Engineer: The target is an ABM domain-containing protein from a Marinimicrobia bacterium.

Target sequence: MSCIVIADFFVKPGGSEEFMEWANNDIFPGTRDYEGNVSIEAYVNQDDENQITFYEEWESRKHHEVYLEFRGTDGTMDYIEKMSENPPNIRYFDK

Starting nanobody: QVQLVEYGGGSVQAGGYLRLSCVASGSSISGYVMGWYRQAPGKERELVASIYLDVMTFYADSVKGRFTISRDNAKNTVYLQMNSLKPEDTAVYYCAAQRTFFSPIAYWGQGTQVTVSS

Predicted structure:
Amino acid sequence: MSCIVIADFFVKPGGSEEFMEWANNDIFPGTRDYEGNVSIEAYVNQDDENQITFYEEWESRKHHEVYLEFRGTDGTMDYIEKMSENPPNIRYFDK
Amino acid sequence: QVQLVEYGGGSVQAGGYLRLSCVASGSSISGYVMGWYRQAPGKERELVASIYLDVMTFYADSVKGRFTISRDNAKNTVYLQMNSLKPEDTAVYYCAAQRTFFSPIAYWGQGTQVTVSS
């Protein structure tokens, strides 16, 4: 049973264009090639330009958790913390 | 039904250090976002640091570079290493567990007093 992941990011004012470019160009190609990824896309909230949502599908929640641990080793989590006002809100759903 | 107990609070001179521990019982904390909060007299309780999956950490700006959150899931314990302490760090420090960074706190510890003298 596949798993939908919704991750909301709260980017510091003025940083959303950079964050979106980083996600689409530097991160998502690797994510789409990672074991268990079905899809990932990012969207800017029309009502708050500093909120960015990743809408993801994975073969399982465990695949996503393993992927997050990988991203903890390559500096991605440090970059996210640097660019963010608040921690991301990560939620998991049945598809 | 997680119970959280803080240890390691006390009094220290400015520039000193303390290491807080939060020991959990009842259930494993490995699936939770774990956090340290603090409340100074007359102030609202504020987030100090939080951690998820050992790799996702966040810190209040006032403590970045001085405090480090970590966890040891085998011991069901979360730590806060507090270096270069300042009088403004004086507060009751609480351990907390929540399902996500934005969920209501599911469990609070009783708190431990940290006092930093100038």

Analyst: All structures and effects on binding here are a prediction model's presumably reasonable guesses, not measurements.

Engineer: Numbering sequentially along each chain, what do the binder edits T57H and F102S do?

Analyst: Predicted binding is about unchanged. Neither design can be placed reliably on the target, so there are no contacts to compare. The start remains the baseline.

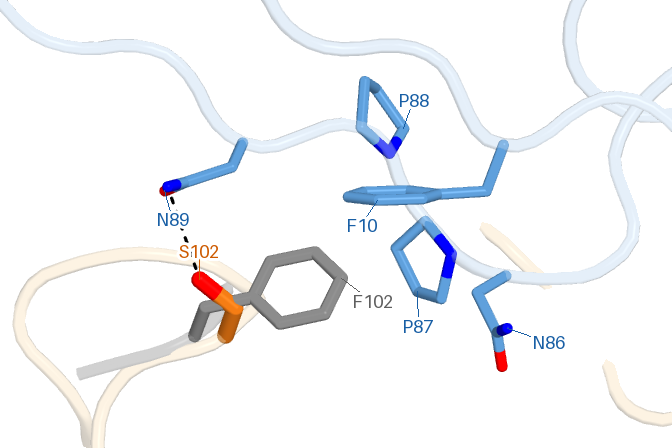
F102S near target F10 and N89, with the old side chain gray, the new one orange and target residues blue. Here and below, any dashes link polar atoms that lie close in one sampled model; the text goes by what most predictions agree on, which may be fewer bonds.

Engineer: What about F102L alone, in CDR3?

Analyst: The modelled interaction gets much stronger, making this the baseline. A definite pose emerges, with L102 resting against target F10 and N89 and forming a backbone hydrogen bond to N89. Leucine may offer a nonpolar surface that fits more easily than a ring.

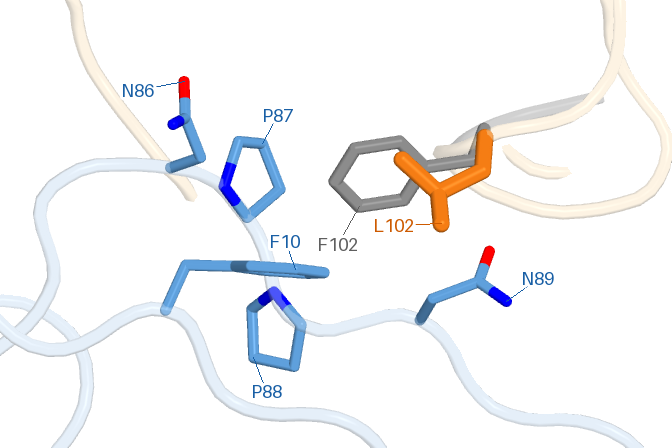
F102L beside target F10 and N89.

Engineer: Next are Y52R and Y59H, in CDR2.

Analyst: Computed binding goes down sharply, and the pose becomes uncertain. Y52 had hydrogen-bonded to target R61 and lain against I90, while Y59 only grazed target E81. Arginine might be repelled by R61, though the edits aren't separated.

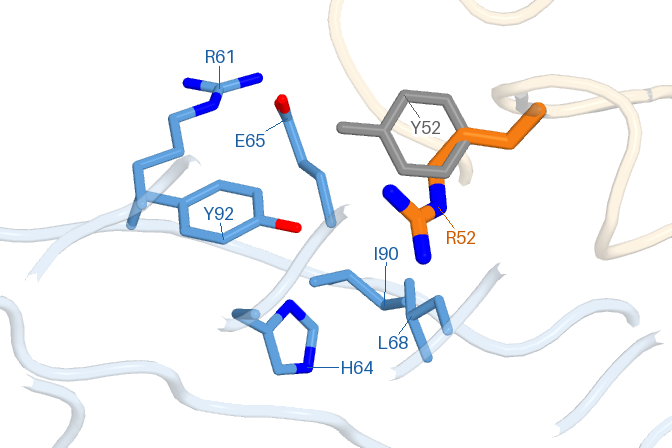
Y52R laid onto the earlier pose, near target R61 and I90.

Engineer: And Y52K with Y59W?

Analyst: That pair also falls far behind in the prediction, with no reliable placement. Lysine again replaces a hydrogen-bonding ring with a positive charge near target R61, but W59 could share the blame.

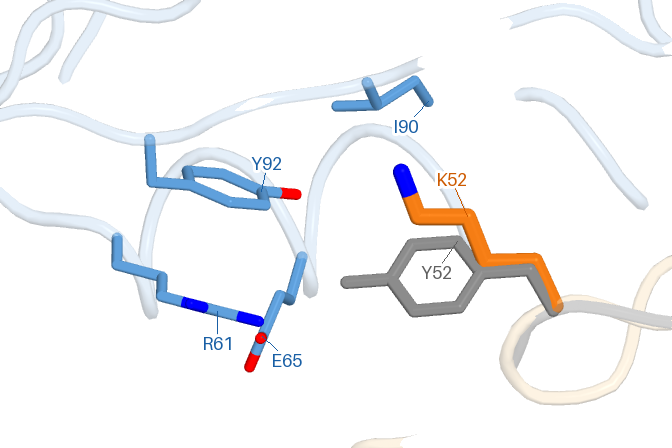
Y52K laid onto the earlier pose, near target R61 and E65.

Engineer: How do F58M in CDR2 and T100P in CDR3 fare?

Analyst: They make a far poorer predicted binder, without a settled pose. F58 had covered the target loop from S84 to P87, and T100 had hydrogen-bonded to target N89. Methionine lacks the flat ring, while proline removes the hydroxyl and constrains the backbone. Either could matter.

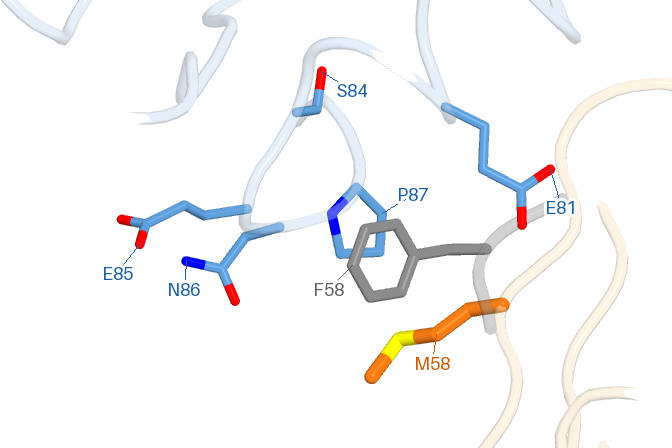
F58M beside target S84 through P87.

Engineer: What about T100L with F101L?

Analyst: Predicted binding is greatly reduced, and the placement is unclear. The edits remove T100's hydroxyl and the F101 ring that sat on target P87.

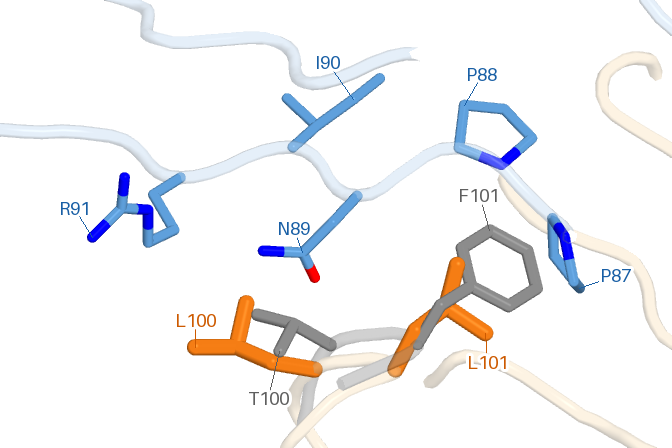
T100L and F101L near target P87, N89 and R91.

Engineer: And T100L by itself?

Analyst: Computed binding still drops steeply. This edit alone unsettles the pose, suggesting that threonine's hydrogen bond to target N89, its small size, or both are important. The effect of F101L remains unknown.

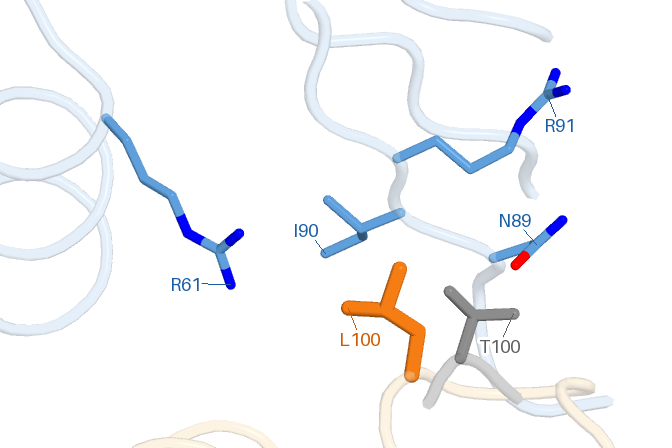
T100L near target N89, I90 and R91.

Engineer: The next round pairs T57D in CDR2 with L102F.

Analyst: It comes out far behind in the prediction. Restoring phenylalanine removes the leucine that met target F10 and N89, and the pose is uncertain, as at the start. T57 had just brushed target E81, so aspartate might add repulsion.

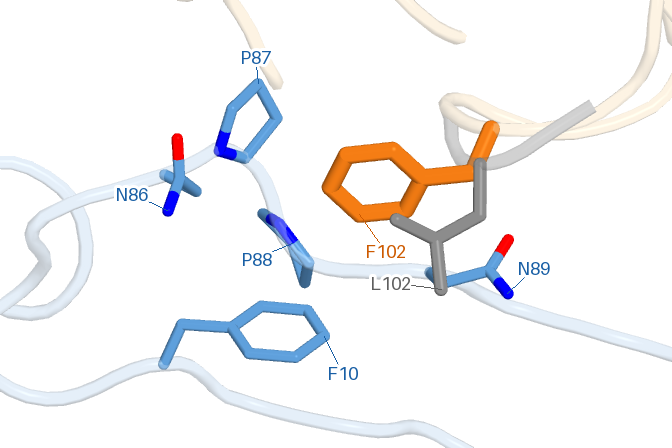
L102F beside target F10 and N89.

Engineer: What happens with T57I and F101Y?

Analyst: Predicted binding is improved, and both edits join the baseline. Y101 keeps the contact with target P87 and the backbone hydrogen bond to N89, adding packing and a hydrogen bond with N86. I57, like threonine, only skims target E81. Elsewhere, framework D61 gains a salt bridge to target K12. Tyrosine's hydroxyl plausibly suits this polar loop, but its effect isn't isolated.

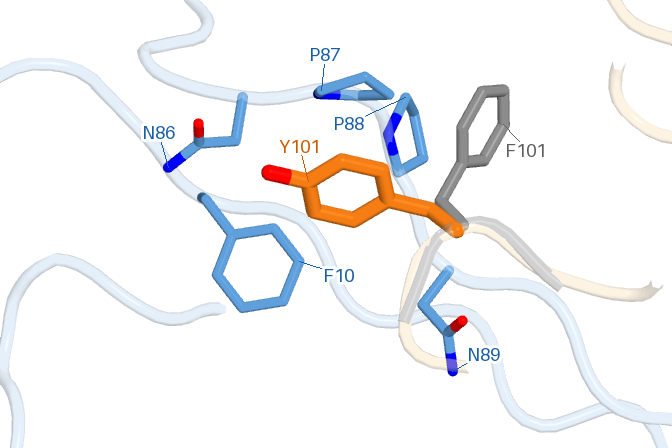
F101Y beside target N86, P87 and N89.

Engineer: How about Y52F with L102D?

Analyst: The modelled interaction gets much weaker. In this baseline Y52 lightly touches target R61, E65, I90 and Y92, whereas F52 holds no consistent contact. D102 still meets and hydrogen-bonds to target N89, but leucine's backbone bond is gone. Losing the hydroxyl or introducing the charge could each be costly.

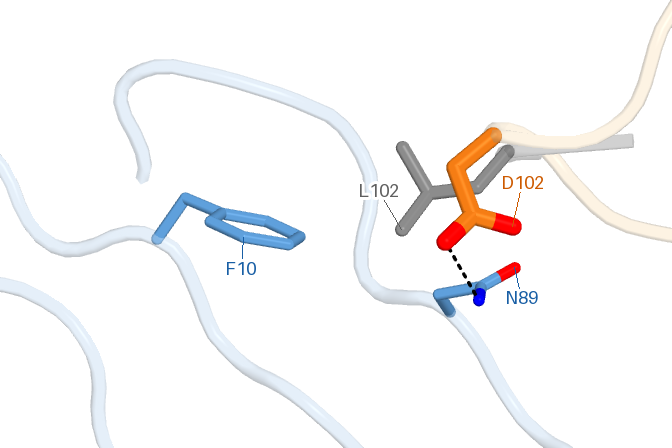
L102D beside target F10 and N89.

Engineer: And F58W with Y59R?

Analyst: Computed binding goes up substantially, giving a new baseline. W58 still covers target E85 through P87 and hydrogen-bonds to the backbone of S84, which phenylalanine's ring cannot do. R59 keeps Y59's backbone hydrogen bond to target E81 and adds a salt bridge, while framework K64 loses its own to E81. Binder S50 and Y101 also gain packing against target P87 and N89, respectively. Both edits may contribute.

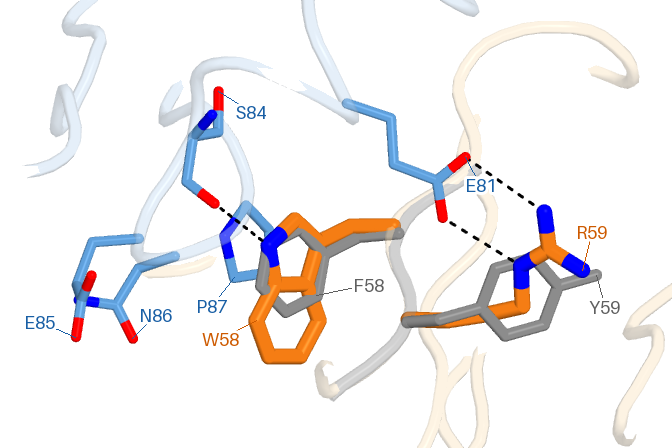
F58W and Y59R near target E81 and S84 through P87.

Engineer: What do W58S and T100P do?

Analyst: They give a much poorer predicted binder that can't be placed reliably. Serine is probably too small to cover the target loop as tryptophan did, and proline lacks threonine's hydroxyl for bonding to target N89.

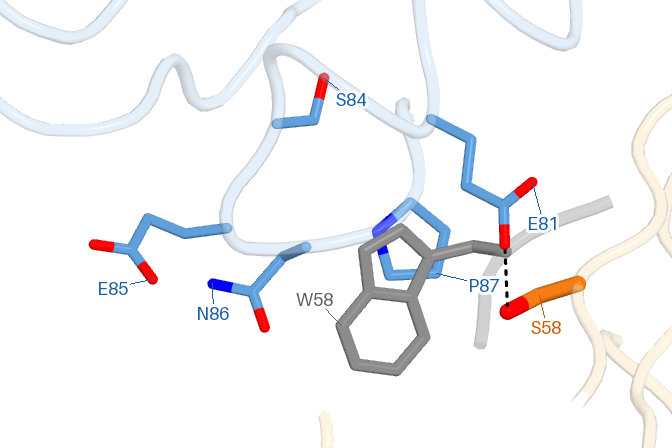
W58S beside target S84 through P87.

Engineer: Next come I57N and L102Y.

Analyst: Predicted binding falls a long way. Position 57 still hardly reaches target E81. Y102 lies against target F10, P87 and N89, trading leucine's backbone hydrogen bond to N89 for a bond to P87's backbone. Meanwhile binder S50 and Y52 lose packing, and W58 loses its hydrogen bond. The larger ring may shift CDR2 out of place.

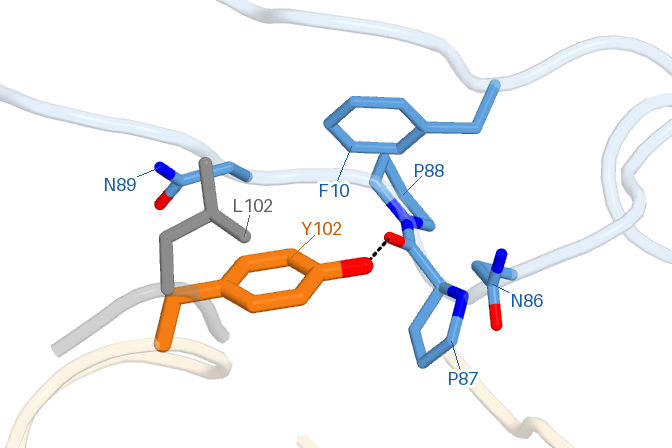
L102Y near target F10, P87 and N89.

Engineer: What about R59Y with T100N?

Analyst: This design lands far behind in the prediction. Y59 loses arginine's salt bridge and backbone bond to target E81, although binder K64 regains its bridge. N100 touches target N89 and R91 without threonine's hydrogen bond, so polarity alone may not suffice. The same S50, Y52 and W58 contacts disappear as in the previous round.

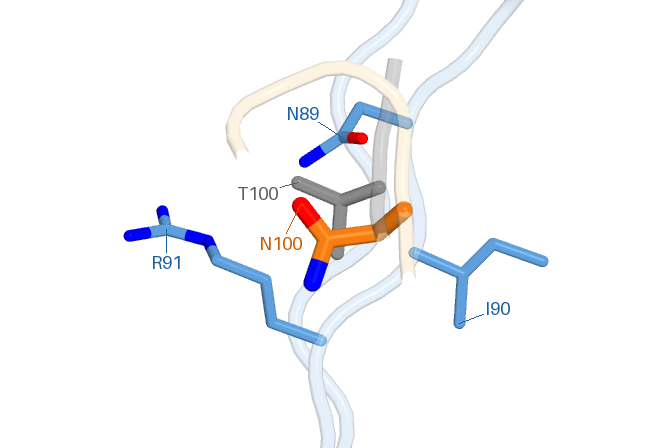
T100N near target N89, I90 and R91.

Engineer: And S50R with R59L, both in CDR2?

Analyst: Computed binding goes down heavily, and no clear pose remains. The small S50 had sat against target P87, where arginine may not fit, and leucine cannot form a salt bridge to target E81.

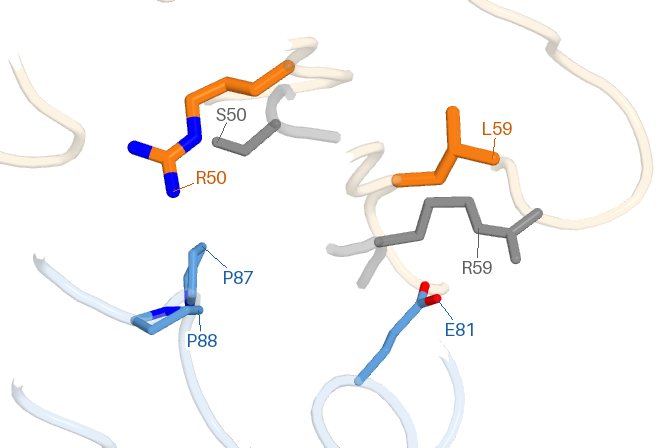
S50R and R59L near target E81, P87 and P88.

Engineer: How does W58F with L102Y do?

Analyst: The modelled interaction is much weaker. F58 covers target S84 through P87 but lacks tryptophan's hydrogen bond. Y102 again bonds to the backbone of target P87 instead of to N89. Binder S50 and Y52 lose packing, and T100 loses its hydrogen bond. Neither edit can be singled out.

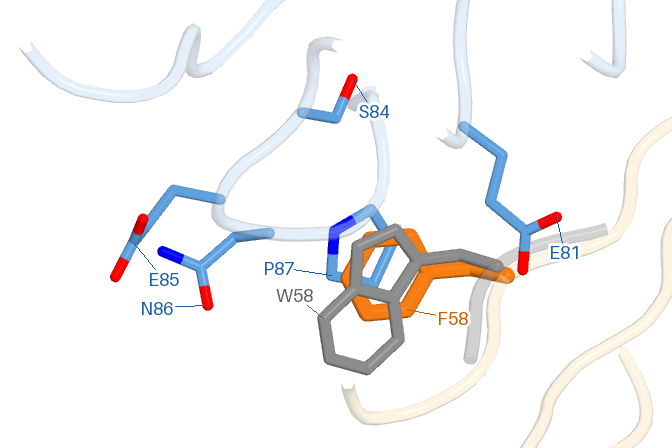
W58F beside target S84 through P87.

Engineer: What about L53I in CDR2 with Y101G?

Analyst: Predicted binding is sharply reduced. L53 touched both E65 and L68 on a target helix, but isoleucine reaches only E65. G101 keeps just the backbone bond to target N89, losing tyrosine's hydrogen bond to N86 and all its packing. Both sites seem less well filled.

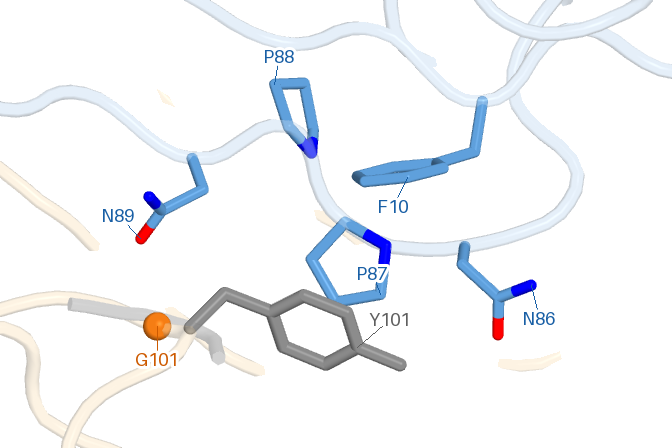
Y101G near target F10, N86, P87 and N89.

Engineer: And S50K with V55L, in CDR2?

Analyst: That is a far poorer predicted binder, with an unresolved pose. V55 had nestled against target E69, G72 and M77, and S50 against target P87. Both replacements are larger, so crowding at either site is plausible.

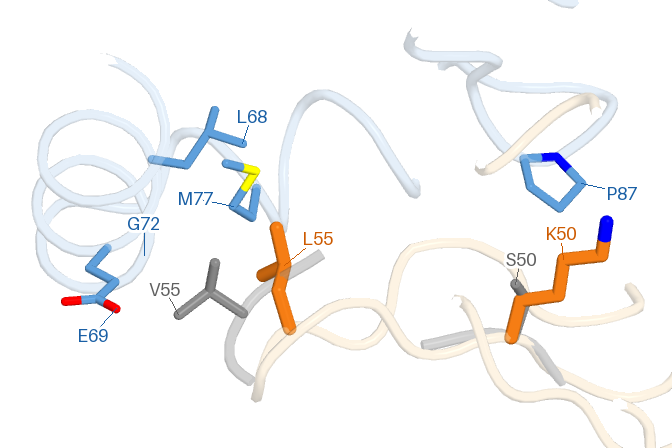
S50K and V55L laid onto the earlier pose, near target G72, M77 and P87.

Engineer: What do Y52T and Y101D give?

Analyst: They come out far behind in the prediction. T52 makes no lasting contact, probably being too short to reach target R61 and I90. D101 sits against target P87 through N89 and keeps its backbone bond, but loses target F10 and N86. Binder L53 and V55 also give up some contact with the helix.

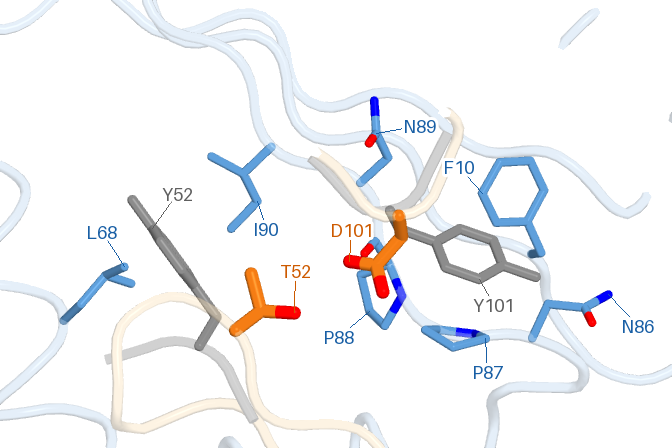
Y52T and Y101D near target F10, N86 and I90.

Engineer: Which design is best overall?

Analyst: The baseline from round eleven, carrying T57I, F58W, Y59R, F101Y and F102L. It is a far better predicted binder than the start, with a confidently modelled interface.

Final sequence: QVQLVEYGGGSVQAGGYLRLSCVASGSSISGYVMGWYRQAPGKERELVASIYLDVMIWRADSVKGRFTISRDNAKNTVYLQMNSLKPEDTAVYYCAAQRTYLSPIAYWGQGTQVTVSS

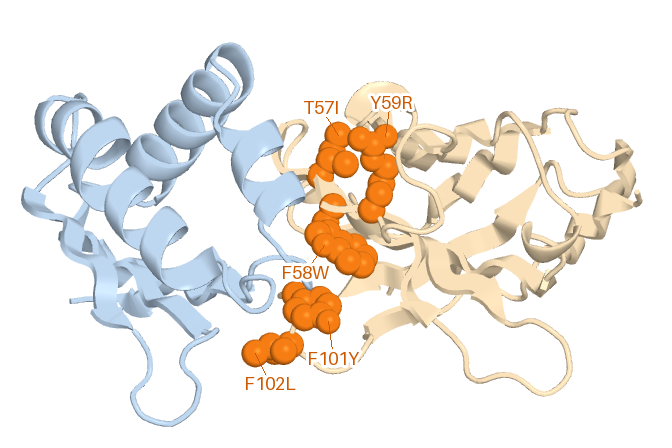
The final complex, with the target pale blue, the binder pale orange and side chains that differ from the start as orange spheres.

Engineer: So what does this target want from a binder?

Analyst: The predictions favor a CDR3 that hydrogen-bonds to the target strand at N89, with threonine at 100, tyrosine at 101 reaching target N86 and P87, and leucine at 102. The evidence is clearest at 100 and 102, where single edits isolate the effect.

In CDR2 they favor tryptophan at 58 across the target's S84 to P87 loop, arginine at 59 facing target E81, and tyrosine at 52 by target R61 and I90. Nonpolar L53, V55 and M56 cover the target around L68, M77 and I90, while position 57 makes little contact.

They argue against leucine at binder position 100 and, from paired edits only, against long positive side chains at 50 or 52, proline or asparagine at 100, losing the rings at 58 or 101, and tyrosine or aspartate at 102.